Mutating a minibinder against a bacterial response regulator

The starting design is a helical minibinder of 63 residues, modelled against a bacterial response regulator transcription factor.

Target sequence: MQAASGVNVPGLPPLVGTQVAIVSQGLERAHDRARGLEESGYRAAACGDPAMATECAEESGPDAIVVDIGRELGFPGDVVARLRQVTAVPIVVVGCAGTSAEMLRCFEAGADDYCRPRCTTEEIDLRLRAIFRRMEMDSPMSKVNNERGCIRVGDIEVDVASQTVRKRGNEVPLSPTEFRLLATLAEHPGEVIPSRALIARVWGNQYAGETHYLRLYVRYLRQKLEDEPSNPRYIVNRWGSGYSLEEPKRSAARAG

Starting design: MEELSSKYSIYMRYLYRRARRFLAENGGTKEDALEEIRKNLPGFVSERRLRELREVLEEMERR

The two are predicted to dock like this:
């Protein structure tokens, strides 16, 4: 905790006017969190029933969603999974149990970030700002020398504008976080990006030491994109230095 | 009128929705909405993205 008062954390300007939907167990908790976020400049809509999360999200049309159930048996990953059926906006989870297993389940379900239980609204604000800033940094001009937002590495095609990925012409569904990791690696094919830098670019600087998030998402990308996930040829780990997205050699005579 | 297709990035869909909300609540021109975004999201949106958003707003108006 670096803030002198615990409320005023130095950083980026708030995302004034951004609409956030809050999903909690009980309207009182949802309204309390909503009020805190409104104090940070957001426009907030409270949903007091996790079972109604998708309806609330569709009705309010939010720019981001905070899942802050607030009960020990909240199962926030299940809520995230349902939300991902109807929305692609950023989702930040405030943990219920706060265990590594809960966090893993939330990221597997498609959450973009996860706070431990009892995180402040200022922490949520900082995490939302980090997500949105990373999304802007996803600029087609910086990497697309040959097409508008389409990057090719071997059999993999990354379409930045639509956030879609194809393997040998077949679309491969990726979550927003999976896509961002892949796109970050694809900016400079063959270049090793240190794990801490990858984490900072994908999840934010506050996570730079959390290498287990990176390993989780690299595994998921490999499962979806490699011919043999246990013997990766595209997404390669380089002796603890980091990861690269490499173009396998094209020659069939030399692939042996 | 309100939604961009999934062909657009999550970030572009966010900017578009924000611009449309501003116009629905305040009226004005597309330039007024772009200026609101520039003013209230400093450091979060590039001028290139604002130009792209303008083009999207114009295209969606024709539809």
């Amino acid at each position: 905790m670096q803030a002198a008062s615990g409320v005023n954390v130095p950083g980026l300007p708030p995302l004034v006017g951004t609409q956030v939907a809050i999903v909690s167990q009980g309207l009182e908790r949802a309204h309390d969190r909503a009020r805190g976020l409104e104090e940070s400049g957001y426009r907030a809509a409270a949903c007091g029933d996790p079972a109604m999360a998708t309806e609330c999200a569709e009705e309010s049309g939010p720019d981001a969603i905070v899942v802050d159930i607030g009960r020990e048996l909240g199962f926030p990953g299940d809520v995230v999974a349902r939300l991902r059926q109807v929305t692609a906006v950023p989702i930040v989870v405030v943990g219920c149990a706060g265990t590594s297993a809960e966090m893993l389940r939330c990221f597997e379900a498609g959450a973009d970030d996860y706070c431990r239980p009892r995180c402040t609204t200022e922490e949520i604000d900082l995490r939302l700002r980090a997500i949105f800033r990373r999304m802007e940094m996803d600029s087609p001009m910086s990497k697309v020398n040959n097409e508008r937002g389409c990057i090719r590495v071997g059999d993999i095609e990354v379409d930045v504008a639509s956030q879609t990925v194809r393997k040998r012409g077949n679309e491969v569904p990726l979550s927003p976080t999976e896509f961002r990791l892949l796109a970050t690696l694809a900016e400079h094919p063959g270049e090793v990006i240190p794990s801490r830098a990858l984490i900072a670019r994908v999840w934010g600087n506050q996570y730079a030491g959390e290498t287990h998030y990176l390993r989780l998402y690299v595994r998921y990308l490999r499962q979806k994109l490699e011919d043999e996930p246990s013997n990766p040829r595209y997404i390669v780990n380089r002796w603890g230095s980091g990861y690269s997205l490499e173009e396998p050699k094209r020659s069939a005579a030399r692939a042996g | 009128m309100e939604e961009l297709s999934s062909k657009y990035s999550i970030y572009m869909r966010y900017l578009y929705r924000r611009a449309r909300r501003f116009l629905a609540e305040n009226g004005g021109t597309k330039e007024d909405a772009l200026e609101e975004i520039r003013k209230n999201l400093p450091g979060f949106v590039s001028e290139r993205r604002l130009r792209e958003l303008r083009e999207v707003l114009e295209e969606m108006e024709r539809r």

The binder's first helix lays Y11 against the target's M135 and E136, and Y14 against its T18, D63 and F132. Farther along, binder arginines reach the target's D63 and its loop around V16. The binder's own loop after helix 2 sets F44 among largely nonpolar target side chains, and helix 3 reaches the target's E136.

All structures and binding outcomes here come from computation, and none has been measured. Mutations are always in the binder, and each candidate is compared with the current lead, initially the starting design.

1. Y11 rests on the target's M135 and E136, while E25 forms a salt bridge with its R43. Are Y to K at position 11 and E to Y at position 25 together predicted to enhance binding, harm it or be neutral? To harm it severely. The model cannot place the candidate reliably. Losing either the aromatic surface or the charge pair could be responsible.

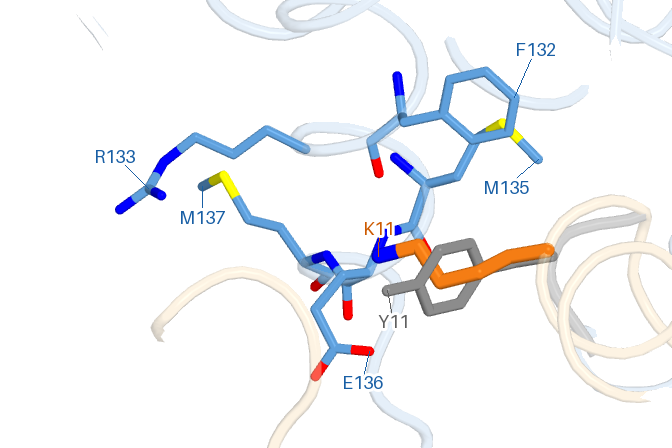
Y to K at position 11, overlaid on the lead's pose near target M135 and E136, with the old side chain gray, the new one orange and target residues blue. Dashes in these pictures mark polar contacts in a single prediction; the discussion ignores those that don't recur across predictions.

2. R21 lies against the target's Q19, hydrogen bonds to it and pairs with its D63. What is the likely effect of R to H at position 21? A large predicted loss in binding, with no dependable pose. Histidine is shorter and mostly uncharged, so it probably cannot keep the salt bridge.

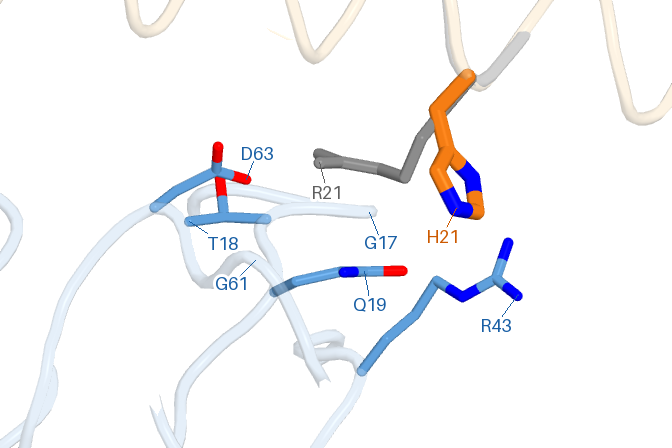
R to H at position 21, overlaid on the lead's pose near target Q19 and D63.

3. What affinity change is expected from R to Q at position 21, replacing that same partner of the target's Q19 and D63? A large decrease, and the placement is again uncertain. Glutamine can still hydrogen bond, which suggests that arginine's charge or reach matters.

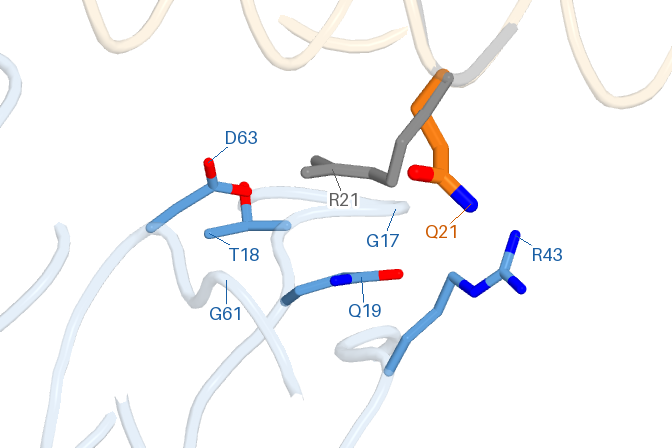
R to Q at position 21, overlaid on the lead's pose near target Q19, R43 and D63.

4. N40, in helix 2, sits against the target's V16. Should N to M at position 40 be carried forward? No; it is predicted to weaken binding, and no trustworthy pose emerges. Methionine might seem a natural neighbor for valine, but a compact polar residue may suit this helix end better.

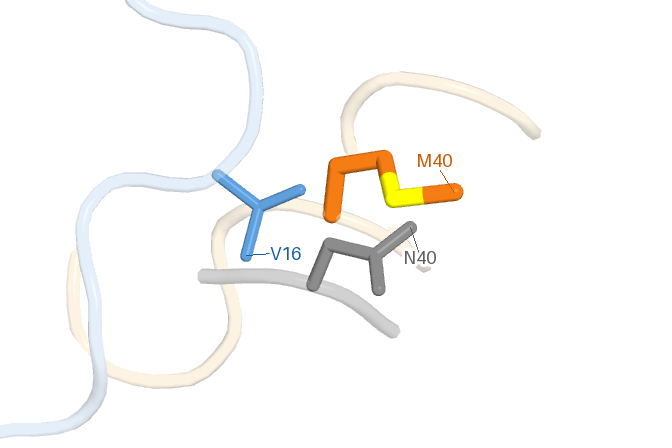
N to M at position 40, beside target V16.

5. R17 pairs with the target's D63, and R18 lies along its G17, hydrogen bonding to T18 and the V16 backbone. How would you classify R to T at position 17 with R to L at position 18? As strongly detrimental in the prediction, which settles on no clear pose. Threonine lacks the charge and leucine the hydrogen-bonding side chain, so either could contribute.

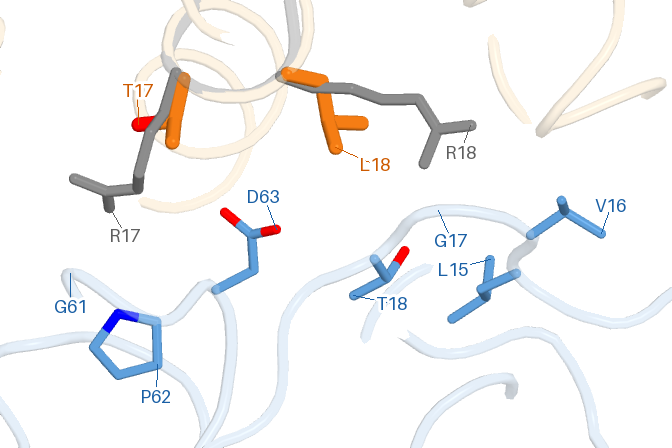
R to T at position 17 and R to L at position 18, overlaid on the lead's pose near target V16, T18 and D63.

6. R49, in helix 3, makes a salt bridge with the target's E136. What is R to H at position 49 likely to do? Binding is predicted to fall sharply. With no reliable pose, it is unclear whether the missing charge or the fit of the ring is the cause.

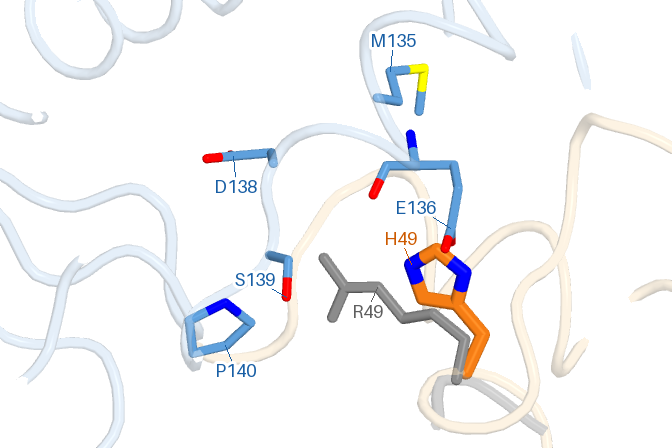
R to H at position 49, overlaid on the lead's pose near target E136 and S139.

7. R17 offers a positive charge to the target's D63. What is the expected affinity change for R to E at position 17? A steep decrease, with the binder's position unresolved. Glutamate would probably turn attraction into repulsion, and like the earlier threonine it cannot make the salt bridge.

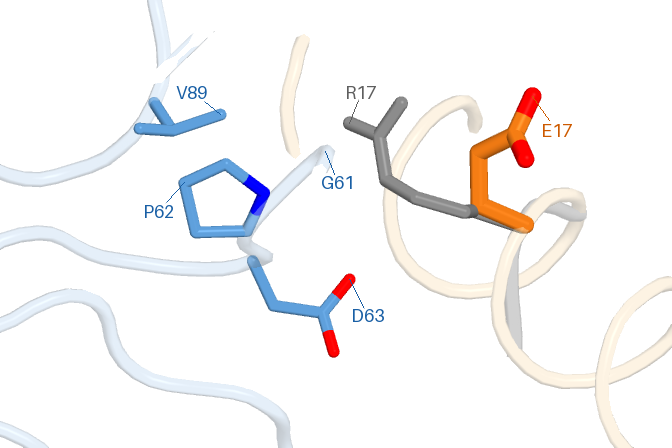
R to E at position 17, overlaid on the lead's pose near target P62 and D63.

8. F44 nestles among the target's L12, P13, L15, R129, F132 and R133. Should F to M at position 44 go forward? Yes; it is predicted to boost binding, and this candidate becomes the current lead. M44 keeps the target's P13, L15, F132 and R133, although the binder's R49 loses its bridge to E136. Despite the narrower contact, a flexible nonpolar chain may fit this patch more comfortably than a rigid ring.

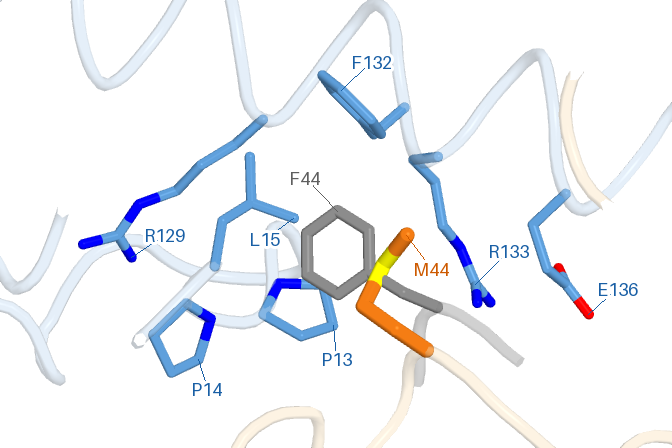
F to M at position 44, among target P13, L15, F132 and R133.

9. Y11 covers the target's M135 and E136, and R18 hydrogen bonds to its V16 backbone and T18. Would Y to S at position 11 with R to Y at position 18 help, hurt or be neutral? They are predicted to hurt greatly, leaving no convincing pose. Serine offers little surface and tyrosine is unlikely to copy arginine's bonds, but their effects cannot be separated.

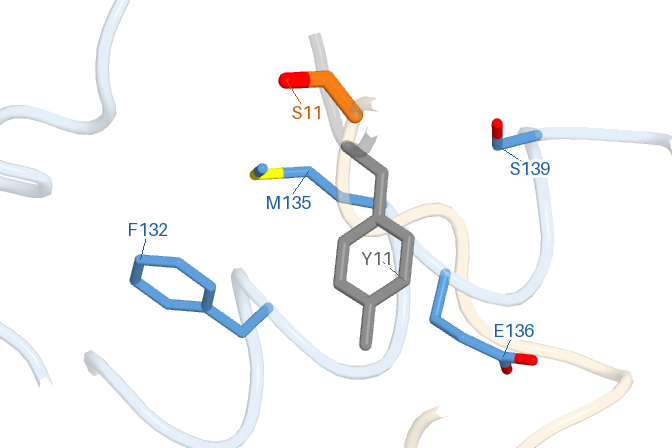
Y to S at position 11, overlaid on the lead's pose near target M135 and E136.

10. R21 now bonds to the target's Q19, G61 backbone and D63, while lying near its similarly charged R43. What is the likely effect of R to S at position 21? A large predicted loss, without a secure placement. Any relief from repulsion seems outweighed: serine, like histidine and glutamine, lacks arginine's long, positive side chain.

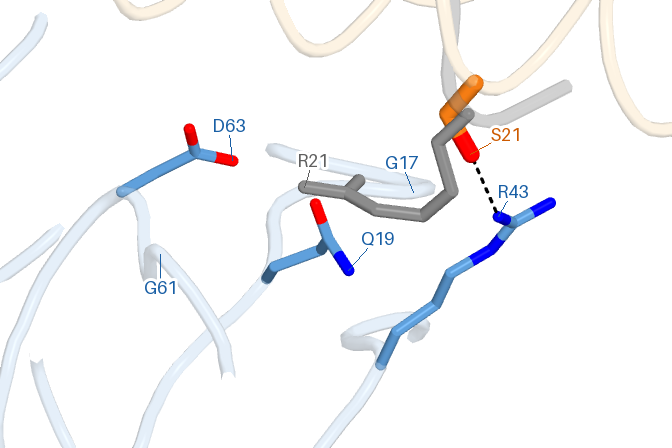
R to S at position 21, near target Q19, R43, G61 and D63.

11. R48, in helix 3, leans on the target's M141. What affinity change is expected from R to E at position 48? A large increase, making this the current lead. E48 still meets the target's M141, and the binder's R49 now does too. These contacts hardly explain so big a gain; reduced repulsion within the arginine-rich helix is one possibility.

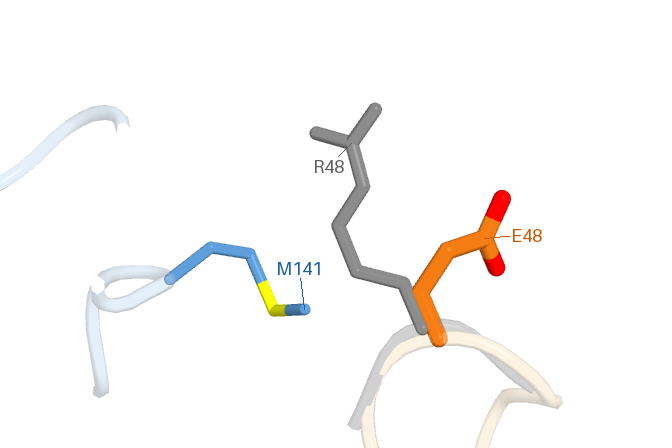
R to E at position 48, beside target M141.

12. N40 touches the target's V16 and shares a backbone hydrogen bond with it, while G43 grazes the target's P13. Should N to D at position 40 and G to S at position 43 be adopted? No; they are predicted to undermine binding badly, and the pose becomes uncertain. The new charge may be unwelcome beside valine, or the loop may need glycine's flexibility.

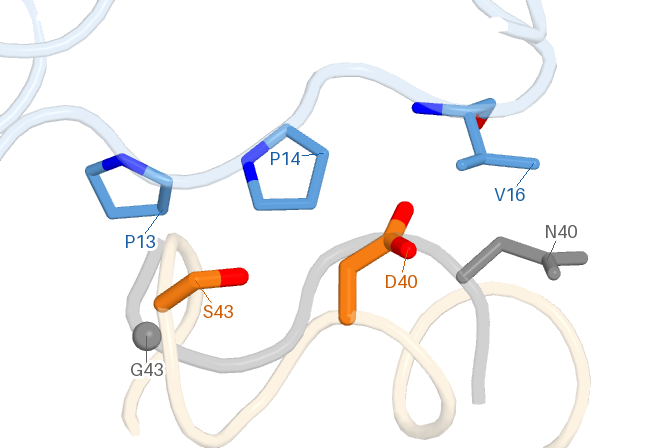
N to D at position 40 and G to S at position 43, overlaid on the lead's pose near target P13 and V16.

13. L41 rests against the target's L15, and M44 against its P13, L15, F132 and R133. How would you classify L to K at position 41 with M to Q at position 44? As highly detrimental to predicted affinity. K41 only skims the target's P14 and L15. Q44 keeps the target's P13 and R133, hydrogen bonding to the latter, but leaves L15 and F132. Together the polar replacements probably sacrifice too much hydrophobic contact.

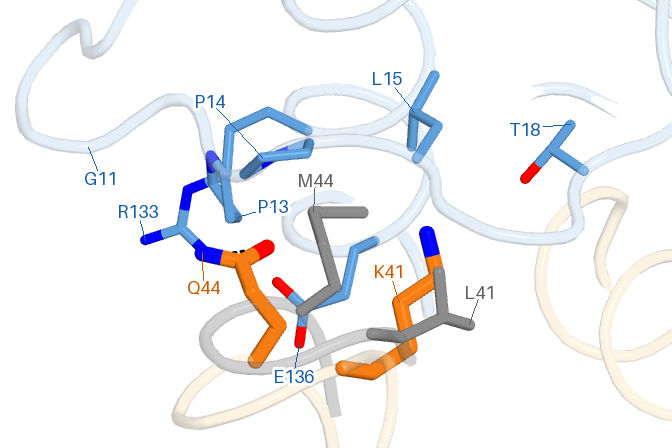
L to K at position 41 and M to Q at position 44, near target P13, L15 and R133.

14. M44 occupies that same target patch, while E52 brushes the target's P140, M141 and S142. What is the likely effect of M to F at position 44 with E to N at position 52? A large predicted loss. F44 regains the target's R129, and N52 meets its V144. The binder's R49 recovers its bridge to the target's E136, among other new bonds, but S9 and I10 lose links to the target's S139 and Q163. The result fits the earlier preference for methionine, though position 52 may share the responsibility.

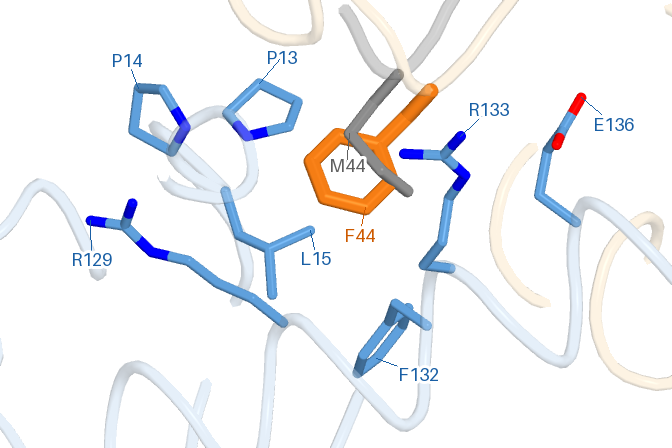
M to F at position 44, among target P13, L15, R129, F132 and R133.

15. V45 has no lasting target contact, while R49 now hydrogen bonds to the target's S139 and P140 and lies against M141. What affinity change is expected from V to T at position 45 with R to S at position 49? An increase, and this candidate becomes the current lead. T45 stays clear of the target, S49 only grazes its E136, and the binder's S9, I10 and Y11 shed some contacts. The contacts do not explain the gain, and neither mutation can be credited alone. Unlike the earlier histidine, serine is small and replaces an arginine that has already left E136.

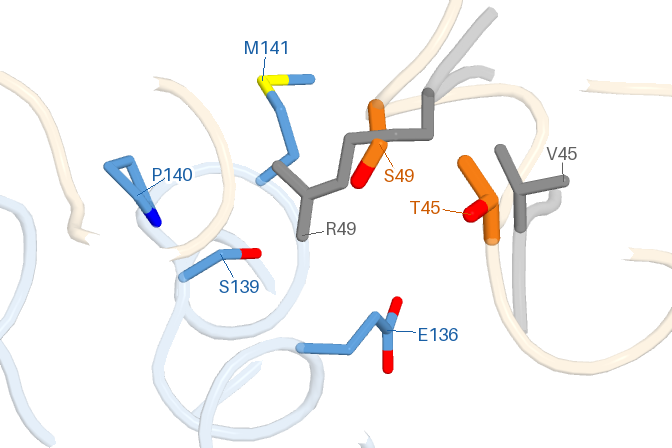
V to T at position 45 and R to S at position 49, near target E136, S139 and M141.

16. E48 sits against the target's M141. Should E to K at position 48 be kept? No; it is predicted to weaken binding. K48 finds no stable partner and the binder's S9 leaves the target's S139, although S46 and S49 gain hydrogen bonds to the target's E136. Glutamate has now outperformed both arginine and lysine, suggesting that positive charge suits this position less well.

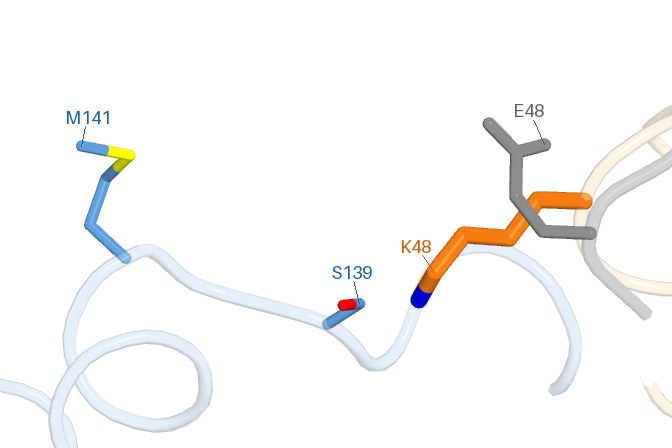
E to K at position 48, near target S139 and M141.

17. S46, in the loop before helix 3, lightly touches the target's E136. Is S to L at position 46 enhancing, neutral or detrimental? Strongly detrimental, by prediction. L46 makes similarly faint contact, but the binder's M44 pulls away from the target's L15 and F132. Leucine may reshape the loop and unseat the methionine.

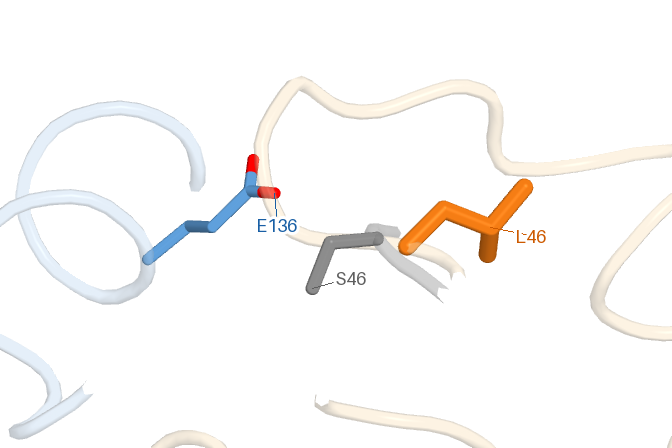
S to L at position 46, beside target E136.

The best design overall is candidate 15, which carries F to M at position 44, V to T at position 45, R to E at position 48 and R to S at position 49. It is predicted to bind far better than the starting design, with a confidently modelled interface.

Final design: MEELSSKYSIYMRYLYRRARRFLAENGGTKEDALEEIRKNLPGMTSEESLRELREVLEEMERR

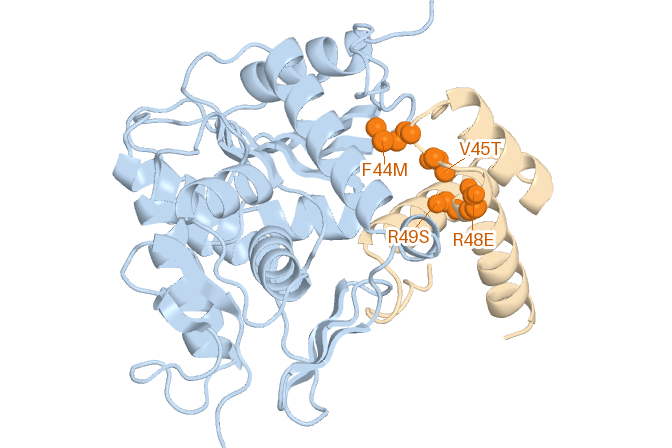
The whole final complex, with the target pale blue, the binder pale orange and side chains that differ from the start as orange spheres.

Against this target, the predictions favor arginines at binder positions 17 and 21, where long, positive side chains reach the target's D63. They also support keeping R18 by the target's V16 and T18, Y11 over its M135 and E25 opposite its R43, though these were changed only in pairs. The binder's I10 and Y14 contact the target's M135 and F132, respectively, but were never varied.

For the target's patch of P13, L15 and F132, the predictions favor methionine at binder position 44 with leucine at 41, supported by N40, G43 and a small serine at 46. Beside the target's M141 they favor glutamate at binder position 48, and T45 and S49 are favored as a pair. They argue against removing the arginines facing the target's D63, making the hydrophobic loop residues polar, adding nonpolar bulk at binder positions 40 or 46, or returning positive charge to position 48.